Engineer: The target is an SRPBCC domain-containing protein from Caulobacteraceae: MAFRVEYRIGIKATSDAIWEVLSDLEFWGTWNPIHPKASGKIGIGQPLALRETIPGLPERDFNATVVEWVPRQQLIWAEKRGFMSRSVRYFEIEELDPGSCIFAIGEIFEGALGEVEGKRTKRVRKAAFEQLAEALRAKVEA

The starting nanobody, numbered sequentially like the target, is: EVQLVESGGGVVQPGGSLRLSCVASRINYDFEFMAWYRQTPGNQRDWLATIRLSGTAKYADSVKGRFTVSRDNAKNTVYLQMNSLRPEDTALYYCRDVVRNYWGQGTLVTVSS

This is the structural model for those sequences.
């Protein structure tokens, strides 16, 4: 079984506006509280380079591979964390009406060691996802 | 290891309907993101729809309103209901476990008069 952490928030913006901010990895450092650096090309199989800063966890740099993306709807990447430890991060945008969306950010931890890490860090990771989602909302609603 | 098996493909006239199934071979397997794709010869696979474990679904613009993805978690099965089929929907249809990147072998749909 896999372990999942997710946060969802309503954003009063179009899916295009949210996607424009979310997909611009080089500018994540201007708004994104948990990824002060991000780079790479959004395309299936393409590598991304990321820095992660989550209060309560060590800062780290890691590489991920884009496994799916759909403009205005989805960005999903996978990360091999180590032996029996893998995770998949996802960002989703659901447009309810013009100018009204639900944004979700989450992560799925797989592998025996990955699930243990996810469970142990659930609280701090959910708080970090909330901070990211709130910052994104503030950015696009301003 | 998980095996995904698609079924339900066949030949249908324009305007017709088909229901595809995708069965996963593993009990207690968490299929948080299951997706449908299609592929024509010489082209990359095109994303069609994704469904969450909860039943929430998203669709490509090209199939919105015509295709519906659903799931039966007790049976580890995902479905693609395809309505108002057009000749351009002719393709090999695949299901995928997005998290683990497992693909089925595909089921062929042919729409021709």
């Amino acid at each position: 079984m896999a372990f999942r952490v997710e946060y969802r928030i309503g954003i009063k913006a179009t899916s295009d506006a949210i996607w424009e901010v979310l997909s611009d990895l080089e500018f994540w450092g201007t708004w994104n509280p948990i990824h002060p650096k991000a780079s790479g090309k959004i395309g299936i199989g393409q590598p991304l380079a990321l820095r992660e800063t989550i209060p309560g966890l060590p800062e780290r740099d890691f590489n991920a591979t884009v496994v799916e993306w759909v403009p205005r709807q989805q960005l999903i990447w996978a990360e091999k964390r180590g032996f029996m430890s893998r995770s998949v991060r996802y960002f989703e945008i659901e447009e309810l009406d013009p100018g009204s969306c639900i944004f979700a950010i989450g992560e799925i931890f797989e592998g025996a060691l990955g699930e243990v890490e996810g469970k142990r860090t659930k609280r701090v990771r959910k708080a970090a996802f909330e901070q990211l989602a709130e910052a994104l909302r503030a950015k696009v609603e301003a | 290891e998980v095996q995904l098996v698609e079924s339900g493909g066949g030949v249908v006239q324009p305007g017709g309907s088909l229901r595809l199934s995708c069965v996963a071979s593993r009990i207690n397997y968490d299929f948080e993101f299951m997706a449908w794709y299609r592929q024509t010869p010489g082209n990359q696979r095109d994303w069609l729809a994704t469904i969450r474990l909860s039943g929430t679904a998203k669709y490509a613009d090209s199939v919105k309103g015509r295709f519906t993805v659903s799931r039966d978690n007790a049976k580890n099965t995902v479905y693609l209901q395809m309505n108002s089929l057009r000749p351009e929907d002719t393709a090999l249809y695949y299901c995928r476990d997005v998290v683990r990147n497992y693909w089925g072998q595909g089921t062929l749909v042919t729409v021709s008069s």

Analyst: All structures and binding outcomes here are computed predictions, not measurements.

Engineer: The first step makes D30I in the binder's CDR1, with R52W and T56L in CDR2. Is this variant predicted to bind less well than the starting design?

Analyst: Yes, less well, and it has no reliable pose. Asp30 and Thr56 only graze the target, but Arg52 forms salt bridges with target Glu6 and Glu92 and a hydrogen bond to Tyr90. Tryptophan cannot replace that charge, which may explain the loss.

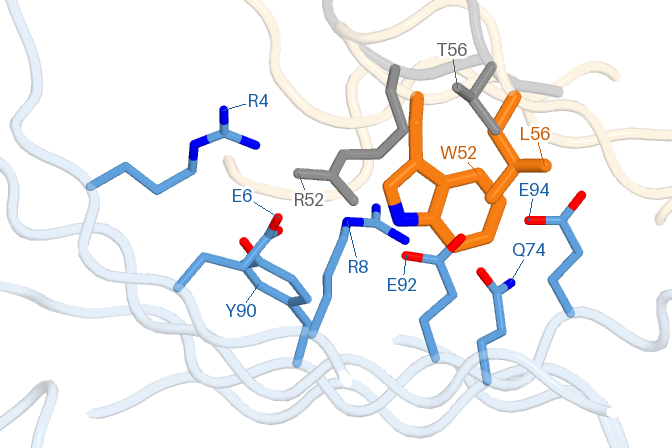
R52W and T56L near target Glu6, Tyr90, Glu92 and Glu94, with old side chains gray, new ones orange and target residues blue. Only one of the repeated predictions is pictured each time, with dashes for its possible hydrogen bonds; the discussion ignores those that don't recur across predictions.

Engineer: Is D30I with F33S, both in CDR1, predicted to be worse at binding?

Analyst: Yes, far worse, with no dependable pose. Phe33 rests against target Tyr90, Glu92 and Ile108, and small, polar serine would probably leave that surface uncovered.

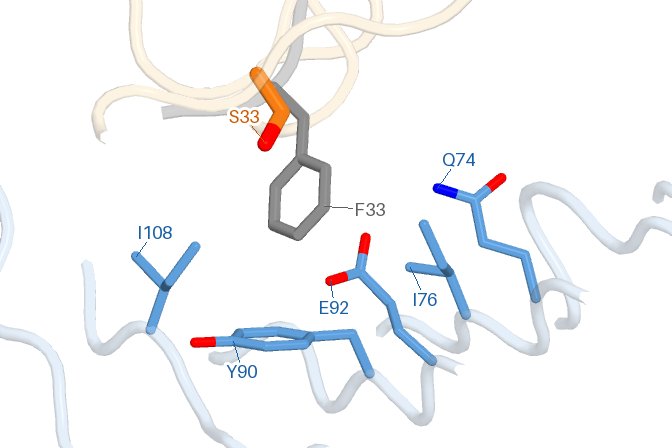
F33S overlaid on the earlier pose, near target Tyr90, Glu92 and Ile108.

Engineer: Would N28I in CDR1 with R52T loosen the modelled grip?

Analyst: Yes, greatly, and the binder's placement becomes uncertain. Asn28 merely brushes target Met1, so the likelier cause is threonine, too short and uncharged to replace the Arg52 salt bridges.

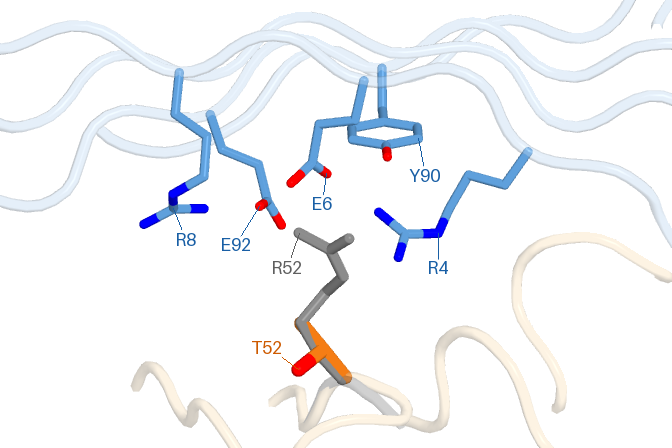
R52T overlaid on the earlier pose, near target Glu6, Tyr90 and Glu92.

Engineer: With T56S and A57T in CDR2, is the binder expected to bind less well?

Analyst: No, far better, and this becomes the running best. Ser56 grazes target Glu94 as threonine did, and position 57 makes no lasting contact either way. Binder Lys58 gains packing against target Gln73, but the contacts do not explain so large a gain.

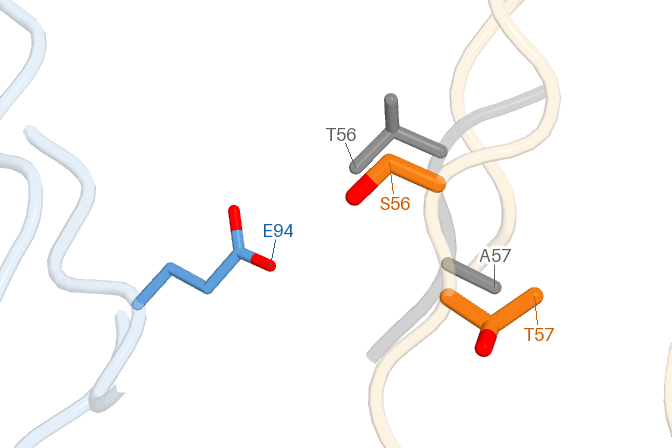
T56S and A57T, with target Glu94.

Engineer: Is R52Y, with R100K in CDR3, predicted to be worse than that running best?

Analyst: Yes, far worse, and no trustworthy pose emerges. Lysine keeps the charge that Arg100 offers target Glu110, while tyrosine removes the one facing Glu6 and Glu92, so position 52 is the stronger suspect.

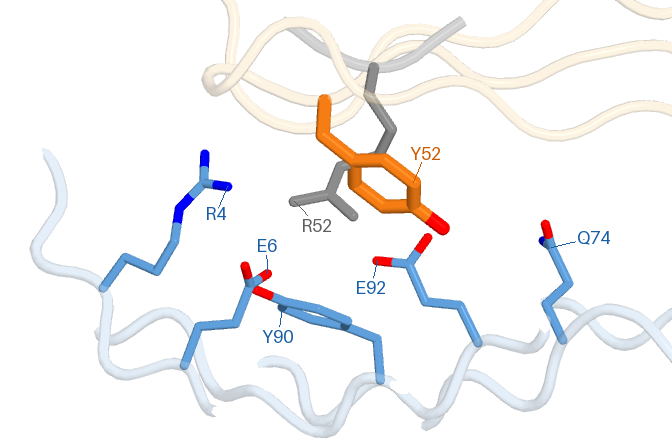
R52Y near target Glu6, Tyr90 and Glu92.

Engineer: Would R52P with K58N, both in CDR2, lose grip in the prediction?

Analyst: Yes, a great deal, leaving the pose unresolved. Proline removes the Arg52 charge and constrains the backbone. Asparagine may also be too short to mimic Lys58, which lies against target Gln73 and Glu92 and hydrogen-bonds to the Ile93 backbone.

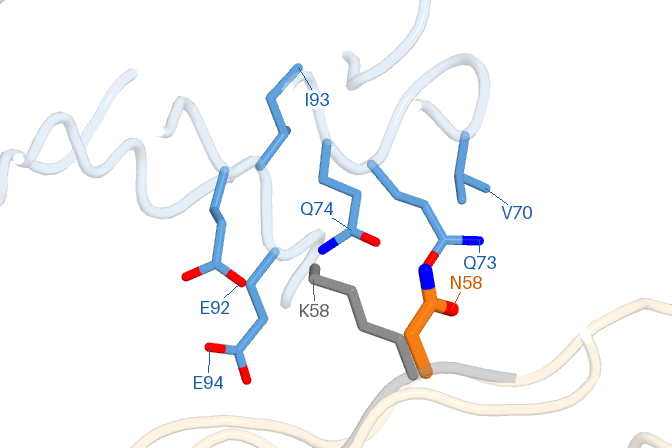
K58N overlaid on the earlier pose, near target Gln73, Glu92 and Ile93.

Engineer: Is F33L with K58Y predicted to bind less well?

Analyst: Yes, much less well, without a convincing pose. In the running best, Phe33 covers target Ile76, Tyr90, Glu92 and Ile108. Leucine is hydrophobic but lacks the flat ring, and tyrosine may fit poorly at 58. Either could be responsible.

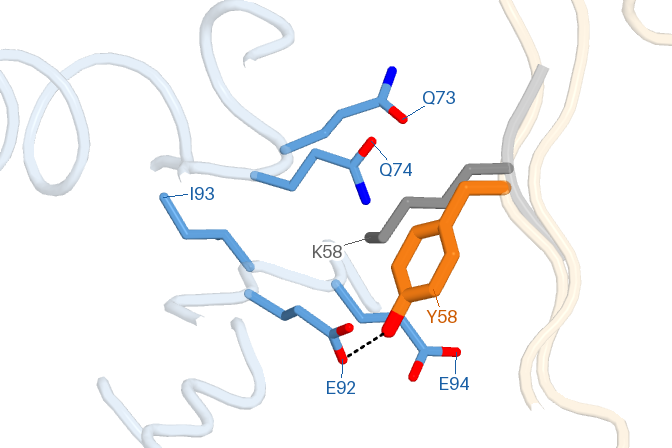
K58Y near target Gln73, Glu92 and Ile93.

Engineer: Are R96K and R100K, together in CDR3, worse for predicted binding?

Analyst: No, they are better, and both carry forward. Lys96 keeps the hydrogen bond to the target's Val67 backbone but loses the Glu68 salt bridge. Lys100 still pairs with target Glu110, with less packing. Meanwhile binder Thr50 gains hydrogen bonds to target Glu68 and Gln74, and binder Val98 settles against Glu68, which may outweigh those losses.

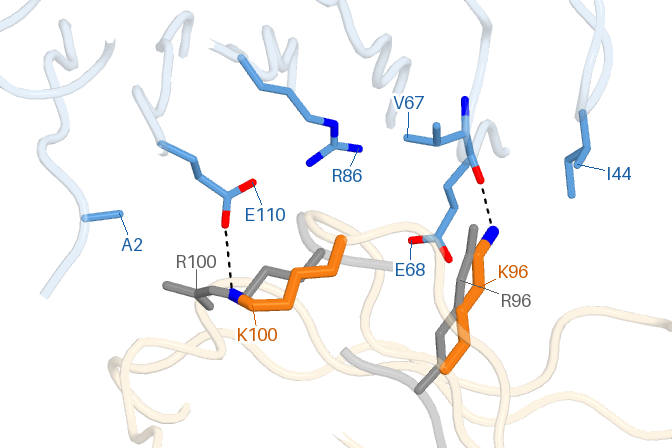
R96K and R100K near target Val67, Glu68 and Glu110.

Engineer: Would F33V, with N101D in CDR3, weaken the modelled hold?

Analyst: Yes, severely, and no credible pose remains. Valine probably cannot span the patch that Phe33 covers. Asn101 packs against target Val67, so aspartate could also bring an unfavorable charge near Glu68.

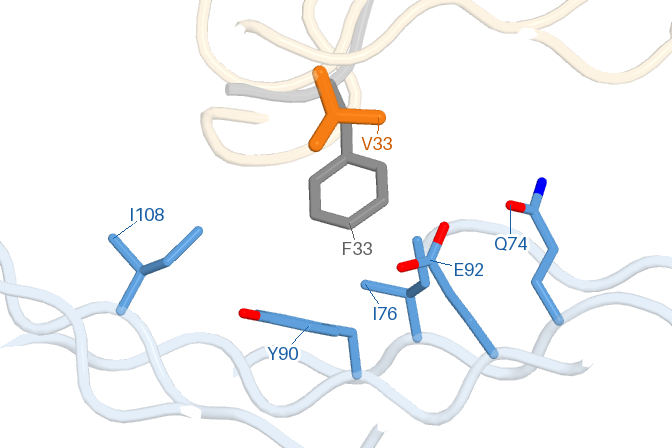
F33V overlaid on the earlier pose, near target Ile76, Tyr90 and Ile108.

Engineer: Does D30S, with L53Y and Y59I in CDR2, bind less well in the prediction?

Analyst: No, about as well, so the running best stays. Position 30 trades packing on target Met1 for a faint touch on Glu110. Positions 53 and 59 lose marginal contacts with target Met1 and Gln73, while binder Lys100 gains packing on Glu110. These side chains appear peripheral.

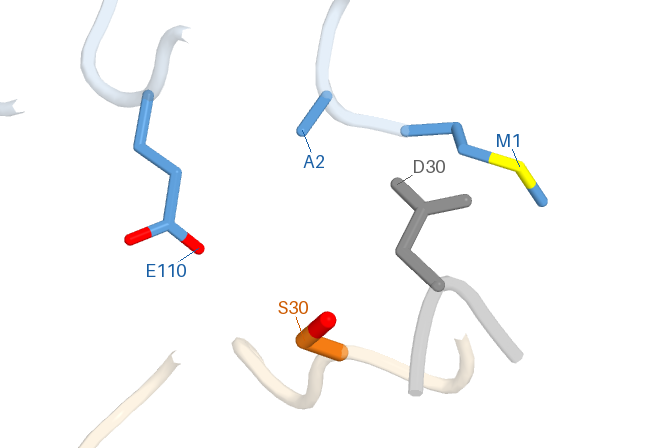
D30S near target Met1, Ala2 and Glu110.

Engineer: Is V99I with K100N, both in CDR3, expected to be worse?

Analyst: Yes, far worse, with no reliable pose. Val99 packs against target Val88 and Ile108 while its backbone hydrogen-bonds to Arg86. Isoleucine might crowd that site, and neutral asparagine cannot keep the salt bridge to target Glu110.

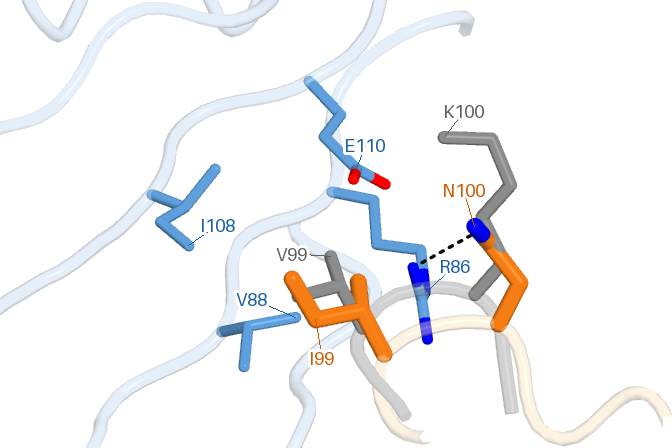
V99I and K100N near target Arg86, Val88, Ile108 and Glu110.

Engineer: Would T50N and K58L in CDR2, with K100R, loosen the predicted grip?

Analyst: No, it tightens, giving a new running best. Asn50 keeps the hydrogen bond to target Gln74 but drops the one to Glu68. Leu58 gives up the bond to target Ile93 and packs against Gln74, Glu92 and Glu94, plausibly along their carbon stems. Arg100 adds packing to the Glu110 salt bridge. Binder Glu32, Tyr37 and Trp47 also gain packing, so no single substitution can take the credit.

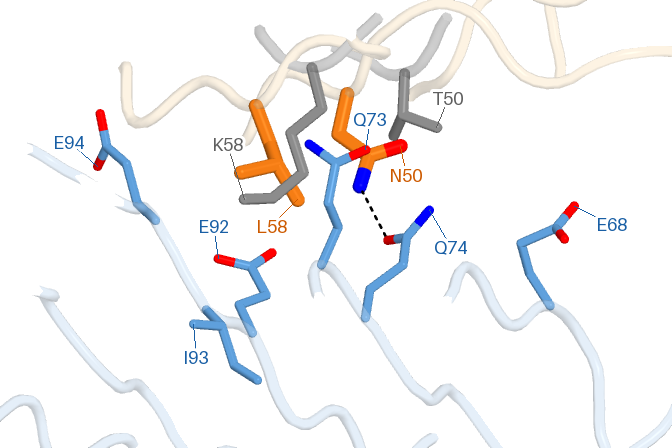
K58L and T50N near target Glu68, Gln74, Glu92 and Glu94.

Engineer: Is the variant with D30L, L58R and R100T predicted to bind less well?

Analyst: Yes, much less well. Arg58 gains salt bridges to target Glu92 and Glu94 but sits near the like-charged Arg8. Thr100 loses the salt bridge to target Glu110, and Leu30 loses aspartate's hydrogen bond to the target's Ala2 backbone. Backbone hydrogen bonds from binder Tyr59 and Val99 also vanish. The new charge pairs apparently cannot compensate.

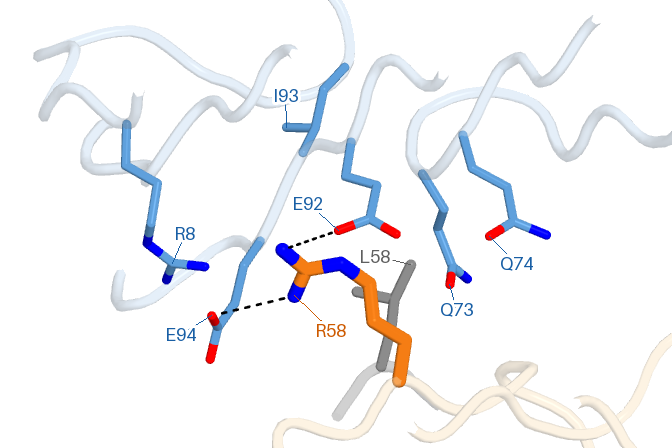
L58R near target Arg8, Glu92 and Glu94.

Engineer: Is D30L with E32Q, in CDR1, worse at binding as modelled?

Analyst: Yes, far worse. Glu32 forms a salt bridge with target Arg4 and packs against Ala2, Arg4 and Ile108, whereas similarly sized but neutral glutamine only skims the surface. Leu30 also loses its hold on target Met1 and Ala2. Since an earlier variant tolerates Ser30, the lost charge at 32 is the likelier cause.

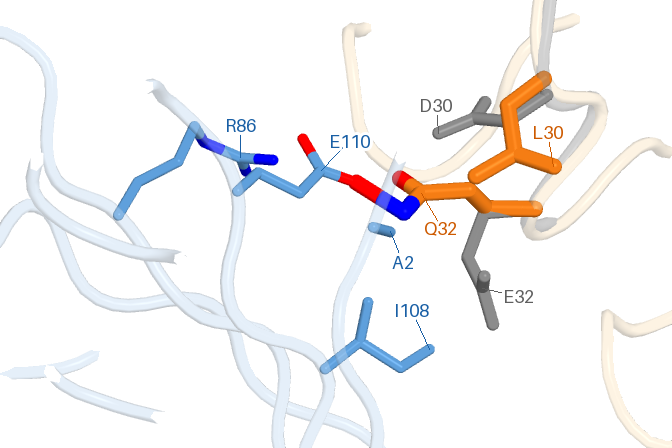
E32Q and D30L, with the old binder overlaid on the new pose, near target Ala2, Ile108 and Glu110.

Engineer: Would R52K with L58N be expected to lose grip?

Analyst: Yes, its grip loosens. Lys52 still packs against target Tyr90 and pairs with Glu92, but loses the Glu6 salt bridge and the Tyr90 hydrogen bond. Arginine's broad, forked tip seems better at serving several partners. Asn58 replaces leucine's packing with a hydrogen bond to target Glu92, which may also cost something.

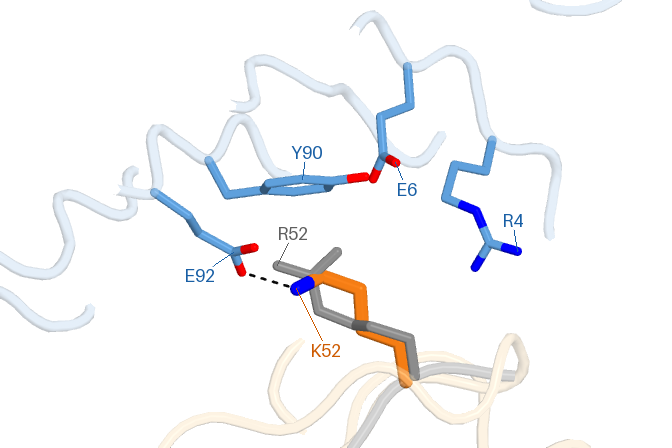
R52K near target Glu6, Tyr90 and Glu92.

Engineer: With R52Y, V99Y and R100N, is it predicted to bind less well?

Analyst: Yes, far less well, and its position is uncertain. The charges facing target Glu6, Glu92 and Glu110 all disappear, and tyrosine may be too bulky where Val99 meets target Ile108.

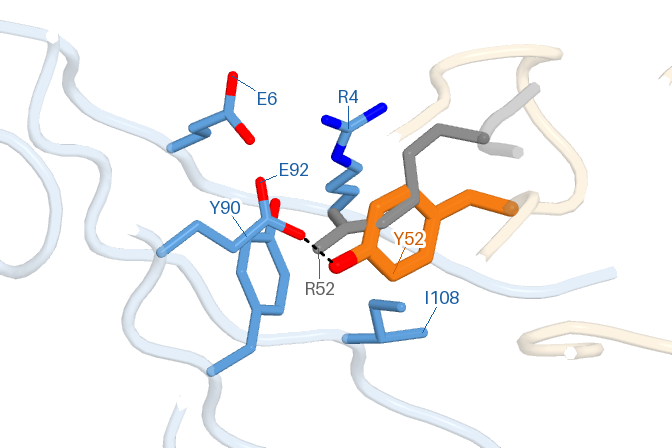
R52Y near target Glu6, Tyr90 and Glu92.

Engineer: Which design is best overall?

Analyst: The one carrying T50N, T56S, A57T, K58L and R96K, with position 100 back to arginine. It has a confidently modelled interface and is predicted to bind far better than the start: EVQLVESGGGVVQPGGSLRLSCVASRINYDFEFMAWYRQTPGNQRDWLANIRLSGSTLYADSVKGRFTVSRDNAKNTVYLQMNSLRPEDTALYYCKDVVRNYWGQGTLVTVSS

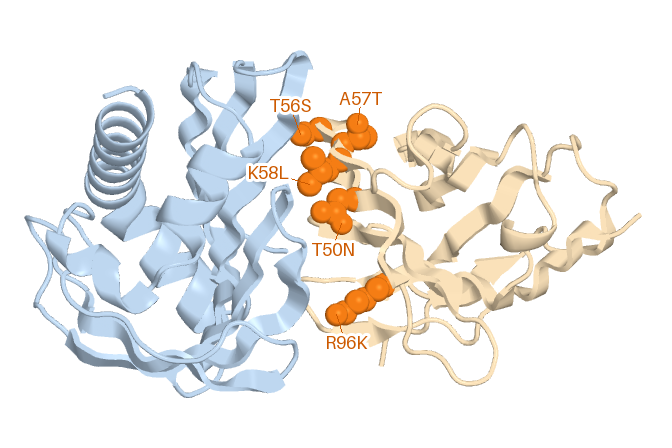
The final complex, with the target pale blue, the binder pale orange and side chains that differ from the start as orange spheres.

Engineer: What does this target want from a binder?

Analyst: The predictions favor matched charges around a hydrophobic patch on its strands. That means binder Arg52 for target Glu6, Glu92 and Tyr90, Glu32 for target Arg4, and arginine or lysine at 100 for target Glu110. Binder Phe33 covers target Ile76, Tyr90 and Ile108, with compact Val99 also against Ile108. In the framework, Tyr37 meets target Glu68, and Trp47 meets Val70, Gln73 and Gln74.

They also favor the Ser56 and Thr57 pair, Lys96, and Asn50 with Leu58 beside target Gln74. They disfavor neutralizing 32, 52 or 100, shrinking Phe33 and enlarging Val99. Since every step combines substitutions, these individual preferences remain inferences.